The target is excreted virulence factor EspC from Propionibacteriales, or possibly one domain of it: MSKRVSPEEIRASATELEKVADRLDDEFDAFLNRVYDIGPAAGEAEMVGQVVGSGLDEAEVVVIEAVESVVDGLHWFVEALRIMADTYEAAEDQNVQHVEEAWPGD

The starting design is a 75-residue minibinder: MPLSAESLLEFLEKQKKNLETAIDILENAYEDAKEYEDDNDDDDDPDFDYKKYYKHYKKRAVTDLDDAMAIVKSL

The binder lays two helices against a largely helical, hydrophobic face of the target. Its first helix runs along target Ala59, Val63, Val70 and Phe77, while its second covers Leu17, Leu24 and Phe31 and forms salt bridges with Arg23. All structures and binding outcomes here come from computation, not measurement.

Each mutant is built on the incumbent, the best design so far, and its mutations carry forward only if it does better. Mutated residues always belong to the binder, and the residues they contact to the target.

## Mutant 1

L8K replaces a first-helix leucine resting on target Phe77. Y30I changes a tyrosine that grazes Val35, and A33E a loop alanine with no lasting contact.

The mutant is predicted to perform far worse than the incumbent. No reliable pose emerges, possibly because lysine brings charge into a hydrophobic contact.

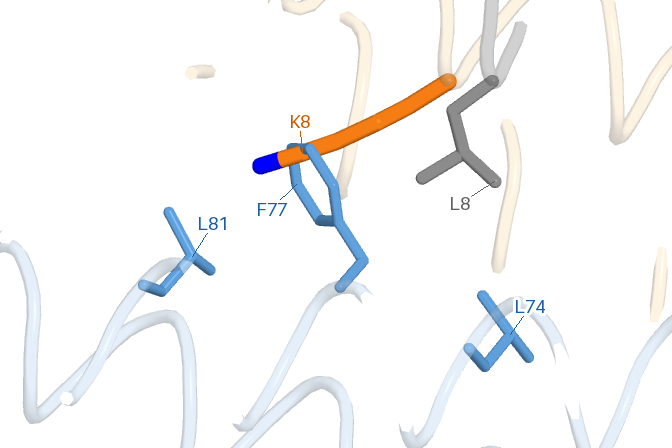
L8K overlaid near target Leu74, Phe77 and Leu81, with the old side chain gray, the new one orange and target residues blue. The close-ups each come from a single predicted structure, whose polar contacts are dashed; the description keeps to bonds found in a majority of the models.

## Mutant 2

The mutations are M1E, L12F and L26F. Met1 brushes target Gly73, Leu12 lies against Val70 and Leu74, and Leu26 meets Leu56, Ala59 and Glu60.

The computed outcome is a steep decline, with no trustworthy pose. Two rigid rings may not fit where leucines did.

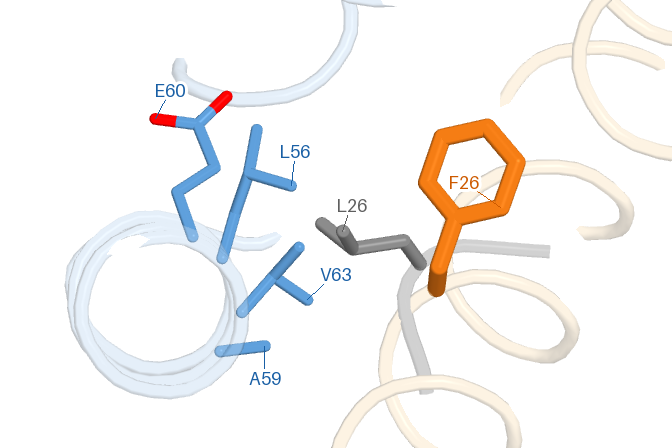
L26F overlaid near target Leu56, Ala59, Glu60 and Val63.

## Mutant 3

Q15T alters a glutamine on target Ala66 and Val70. In the second helix, D67L replaces a salt-bridge partner of Arg23, and I71L an isoleucine on Ser13, Glu16 and Leu17.

With these mutations, the modelled complex weakens. The binder docks differently, with Thr15 on Leu24 and Val67, Leu71 on Ala59 and Val62, and Leu67 free. The lost salt bridge may have helped fix its orientation.

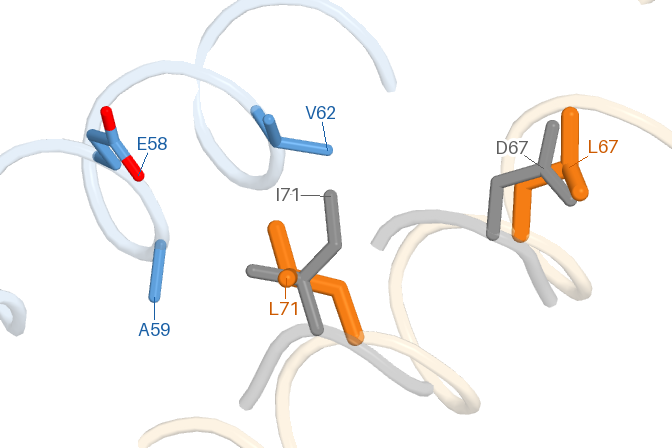
I71L and D67L overlaid, with target Glu58, Ala59 and Val62.

## Mutant 4

This mutant combines L12I, Y30I, R60K and L65P. Leu12 and Leu65 both touch target Val70, Tyr30 skims Val35, and Arg60 leans on Glu27.

When you put these in, predicted affinity falls sharply and the pose becomes uncertain. Proline is the main suspect, since it breaks backbone hydrogen bonding within a helix.

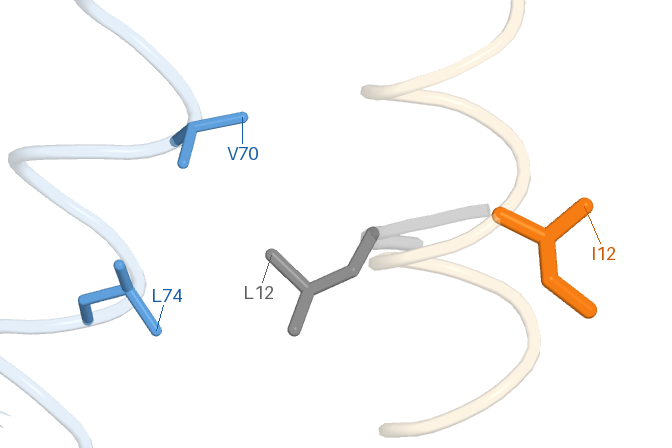
L12I overlaid near target Val70 and Leu74.

## Mutant 5

D64N neutralizes an aspartate paired with target Arg23, though also close to acidic Glu27. A68F enlarges an alanine on Leu74, and L75M changes the terminal leucine on Ser13, Phe77 and Leu81.

The mutant fares far worse in the prediction, finding no dependable pose. Either the missing ion pair or crowding by Phe68 could be responsible.

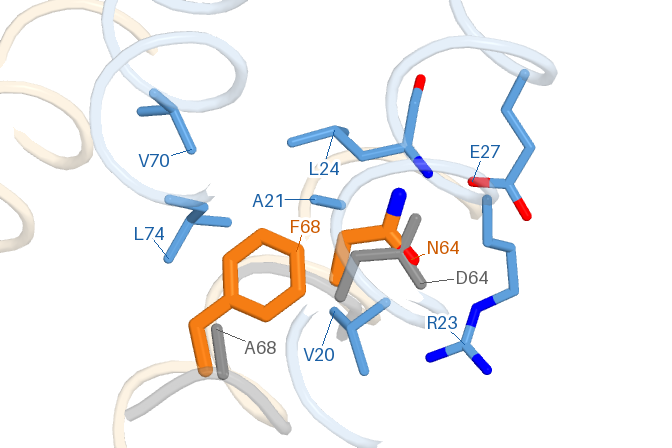
A68F and D64N overlaid near target Arg23, Leu24, Glu27 and Leu74.

## Mutant 6

A22V, I23A and A29L all fall in the first helix. Ala22 sits on target Ala59 and Val62, Ile23 just reaches Val63, and Ala29 has no regular partner.

The result is a large drop in predicted binding, with no credible pose. The helices may approach too closely at position 22 to admit a branched side chain.

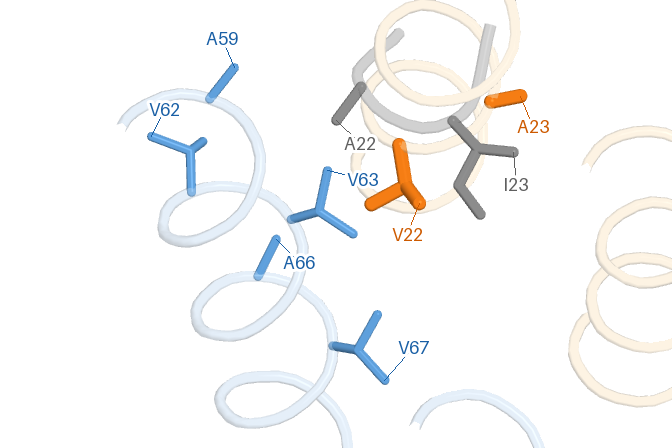
A22V and I23A near target Ala59, Val62 and Val63.

## Mutant 7

A33I and D47K change residues with no stable target contact. Y57F removes the hydroxyl from a second-helix ring lying on target Glu27, Phe28 and Phe31.

Owing to these mutations, the modelled complex strengthens, and this mutant becomes the incumbent. Phe57 adds Val67 to its partners and Ile33 reaches Met47 and Val48, while Lys47 stays free and binder Tyr54 loses Val35. Added hydrophobic burial is the likely benefit.

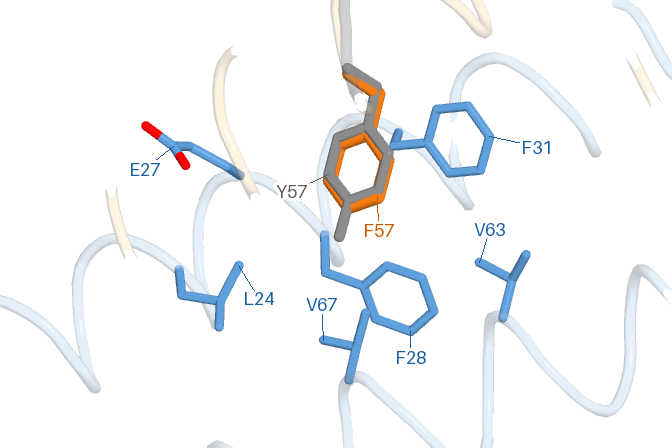
Y57F among target Leu24, Glu27, Phe28, Phe31 and Val67.

## Mutant 8

L19M changes a leucine set among target Val63, Ala66 and Val67. A22L enlarges the alanine on Ala59 and Val62, and I71N makes a Leu17 contact polar.

Predicted affinity plunges, and no convincing pose remains. Bulk at position 22 is again suspect, as is burying an amide at 71.

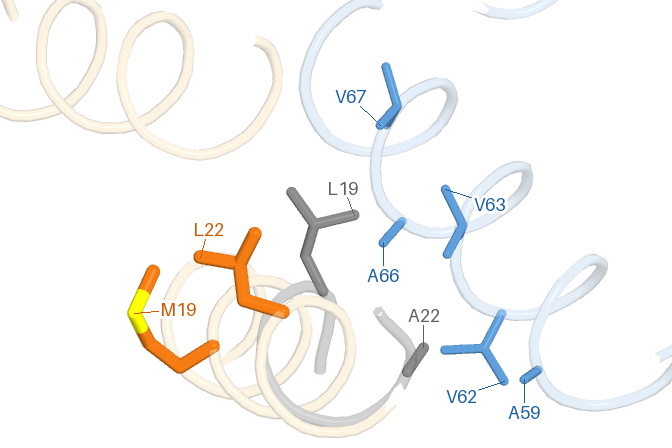
L19M and A22L overlaid near target Ala59, Val62, Val63 and Val67.

## Mutant 9

The mutations are Q15I, I25V and Y53F. Gln15 touches target Val70, Ile25 touches Ala59, and Tyr53 covers Phe31 and Arg34.

The mutant is expected to bind far worse than the incumbent. In a new pose, Ile15 meets Leu17, Val25 comes free and Phe53 keeps only Phe31. A hydrophobic residue at 15 may encourage a competing arrangement.

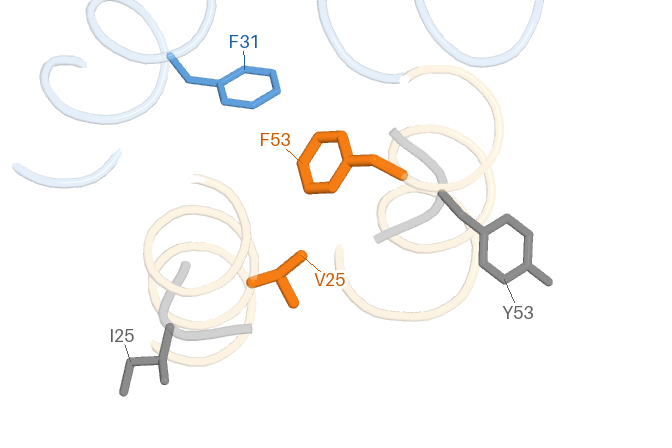
Y53F and I25V overlaid, with target Phe31.

## Mutant 10

L8M alters the contact with target Phe77, L26D the one with Ala59 and Glu60, and Y53T the one with Phe31 and Arg34.

The computed outcome is a major decline, and the pose slips. Met8 keeps Phe77, Thr53 moves to Val35, and Asp26 only skims Ala59. Repulsion between Asp26 and target Glu60 is a plausible cause.

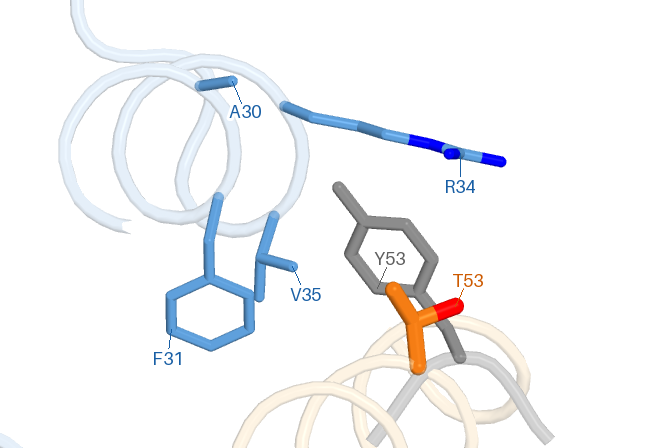
Y53T near target Phe31, Arg34 and Val35.

## Mutant 11

L12H, Q15L and N18L line one side of the first helix. Leu12 rests on target Val70 and Leu74, Gln15 on Val70, and Asn18 lightly on Val62.

With these changes, the predicted complex weakens and rearranges. His12 is free, Leu15 meets Leu24, and Leu18 meets Val20, Arg23 and Leu24. Moving the hydrophobic stripe along the helix probably invites a different docking.

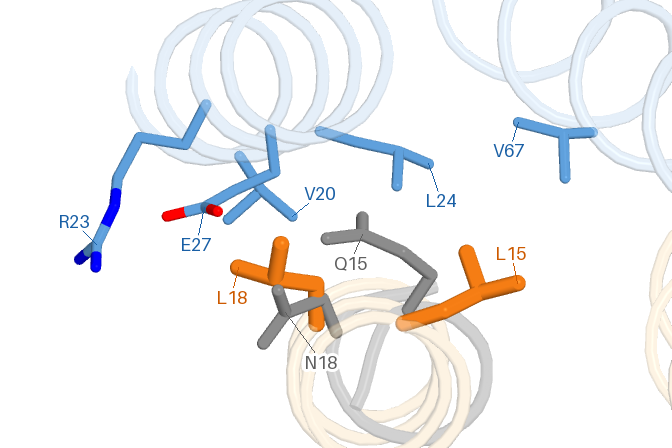
N18L and Q15L overlaid, with target Val20, Arg23 and Leu24.

## Mutant 12

L8F enlarges the residue on target Phe77. Y50L replaces a tyrosine that contacts Ile38 and Glu44 and hydrogen-bonds to the Gly39 backbone. R60L removes the charge beside Glu27.

When you make these mutations, predicted affinity rises, giving a new incumbent. Phe8 spans Gly73, Leu74 and Phe77, Leu50 meets Val35, and Leu60 stays on Glu27. Binder Val72 gains Phe77, though Leu12 loses both its partners. Fuller packing around target Phe77 may outweigh the losses.

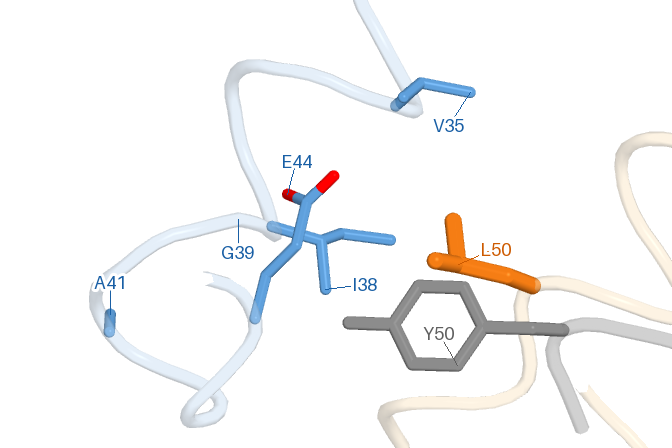
Y50L near target Val35, Ile38, Gly39 and Glu44.

## Mutant 13

This mutant carries M1S, I25K, D43V and Y53T. Met1 grazes target Ala80 and Ile83, Ile25 touches Ala59, loop residue Asp43 has no steady partner, and Tyr53 covers Phe31, Arg34 and Ile38.

It performs better in the prediction and takes over as incumbent. Ser1 and Val43 are free, Lys25 brushes Leu56 and Ala59, Thr53 retains Phe31 and Arg34, and binder Asp49 picks up Ile38. These contacts do not explain the gain. Y53T also appeared in mutant 10, so that decline more likely came from its companions.

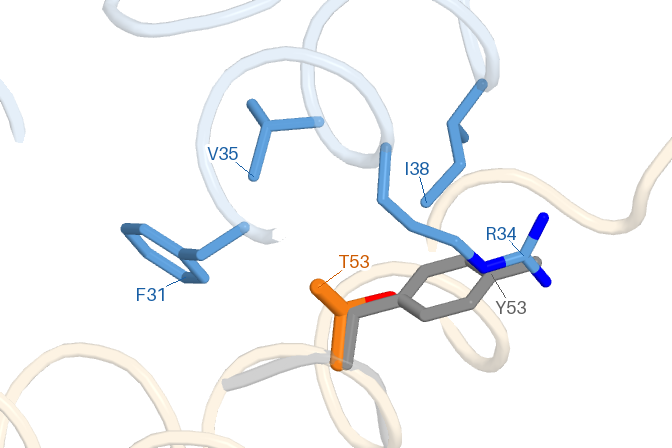
Y53T near target Phe31, Arg34, Val35 and Ile38.

## Mutant 14

A22G trims the residue on target Ala59 and Val62, T53A trims the one on Phe31 and Arg34, and L60R restores arginine beside Glu27.

Computed binding is essentially unchanged, so the incumbent stays. Gly22 makes only glancing contacts, Ala53 keeps Arg34, and Arg60 keeps Glu27. Binder Leu19 loses its partners, perhaps offset as Ile23 gains Val63 and Ala68 gains Leu74.

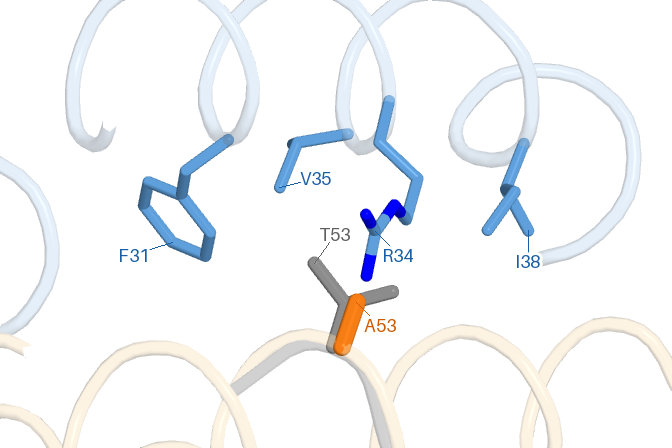
T53A near target Phe31, Arg34, Val35 and Ile38.

## Mutant 15

L19M, L50F and L65I replace three leucines. Leu19 contacts target Val63, Ala66 and Val67, Leu50 contacts Val35 and Ile38, and Leu65 contacts Val70.

Owing to these swaps, the modelled complex weakens greatly. The binder repositions, with Met19 on Val70, Ile65 skimming Val67, and Phe50 on Phe77, Ala80, Leu81 and Met84. Shape apparently matters even when hydrophobicity is preserved.

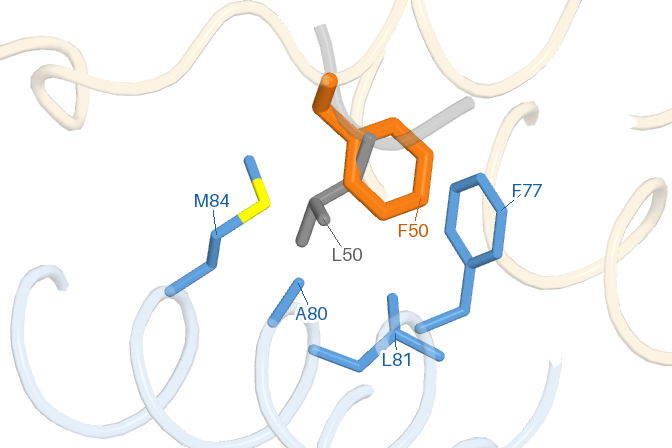
L50F overlaid, with target Phe77, Ala80, Leu81 and Met84.

## Mutant 16

F8L shrinks the residue on target Gly73, Leu74 and Phe77. L19K puts a charge at the Val63, Ala66 and Val67 patch, and L26I reshapes the contact with Leu56, Ala59 and Glu60.

Expected affinity falls steeply. The pose changes, taking Leu8 to Phe31, Glu60 and Val63, Lys19 to Val70, and Ile26 to Leu17 and Phe77. The original pose would probably bury the lysine at a high cost.

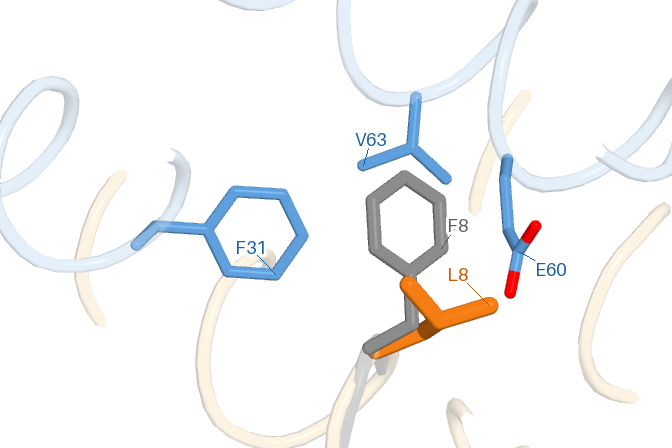
F8L overlaid, with target Phe31, Glu60 and Val63.

## Mutant 17

The mutations are L26N, Y30L and Y54K. Leu26 lies on target Leu56, Ala59 and Glu60, Tyr30 grazes Val51, and Tyr54 touches Phe31 and hydrogen-bonds to Glu60.

The mutant is predicted to do worse than the incumbent. Asn26 merely brushes Glu60, Leu30 is free, and Lys54 touches both partners without the hydrogen bond. Binder Leu19 and Ala22 also lose contacts, suggesting that Leu26 helps seat the first helix.

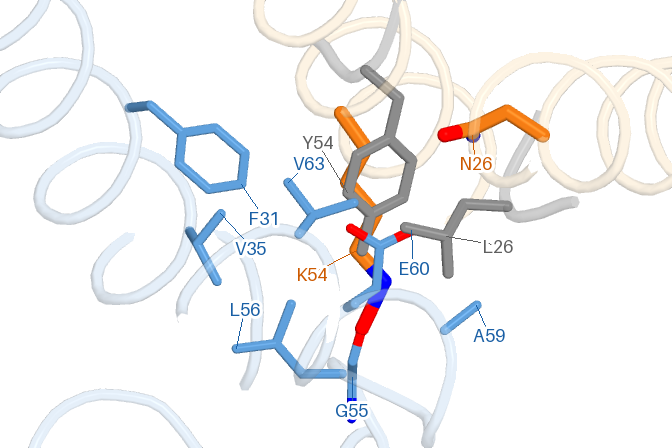
Y54K and L26N near target Phe31, Leu56, Ala59 and Glu60.

## Mutant 18

F8L and V72L alter two residues that share target Phe77, with Val72 also touching Leu17. E35V changes a loop residue with no lasting contact.

The computed outcome is a severe decline. The binder shifts, placing Leu8 on Phe31 and Glu60 and Leu72 on Val63, while Val35 stays free. Leucine at 8 held its place in the starting design, so the combination may be what unsettles this end.

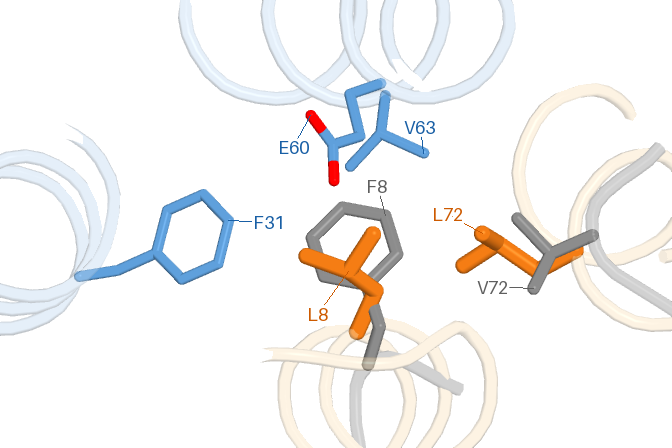
F8L and V72L overlaid, with target Phe31, Glu60 and Val63.

## Mutant 19

A5R replaces an alanine that skims target Phe77. L19I alters the contact with Val63, Ala66 and Val67, and L60F the one with Glu27.

The modelled complex stays about as strong, and the incumbent remains. Arg5 is free, Ile19 keeps Ala66 and Val67, Phe60 stays on Glu27, and binder Asp67 regains Val20. Isoleucine seems similar enough to leucine to serve here.

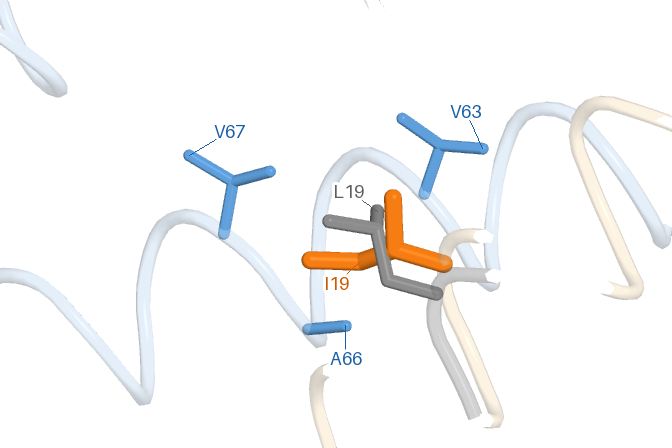
L19I near target Val63, Ala66 and Val67.

## What the target wants

The best design is mutant 13, which inherits the mutations of mutants 7 and 12. It is predicted to bind far better than the start, with a confidently modelled interface: SPLSAESFLEFLEKQKKNLETAIDKLENAYEDIKEYEDDNDDVDDPKFDLKKTYKHFKKLAVTDLDDAMAIVKSL

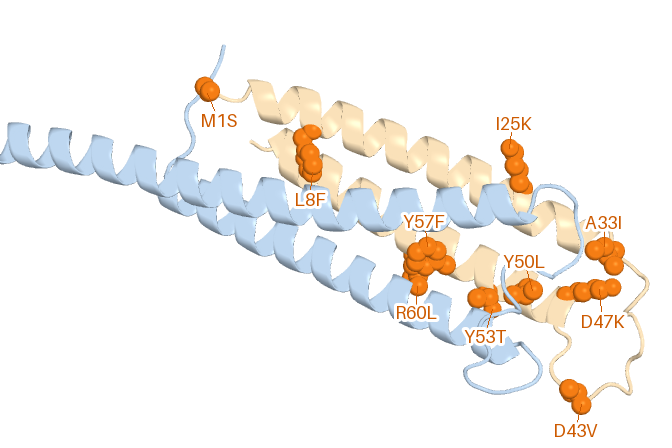
The whole final complex, with the target pale blue, the binder pale orange and side chains that differ from the start as orange spheres.

Because mutations came in groups, individual preferences are inferences. On the binder's first helix, the predictions favor phenylalanine at 8 against target Leu74 and Phe77, leucine or isoleucine at 19 against Ala66 and Val67, a small residue at 22, and leucine at 26 against Leu56 and Ala59. Every replacement of binder Gln15 accompanied a changed pose.

On the second helix, they favor Leu50 against target Val35 and Ile38, Phe57 against Phe28 and Phe31, and Tyr54 hydrogen-bonded to Glu60. Binder Asp64 and Asp67 pair with target Arg23, while Ile71, Val72 and Leu75 cover Leu17 and Phe77. Binder positions 53 and 60 accept varied side chains.

The predictions argue against charged or polar residues at binder positions 8, 19, 26 and 71, bulk at 22 and 68, proline within a helix, and loss of the salt bridges to target Arg23.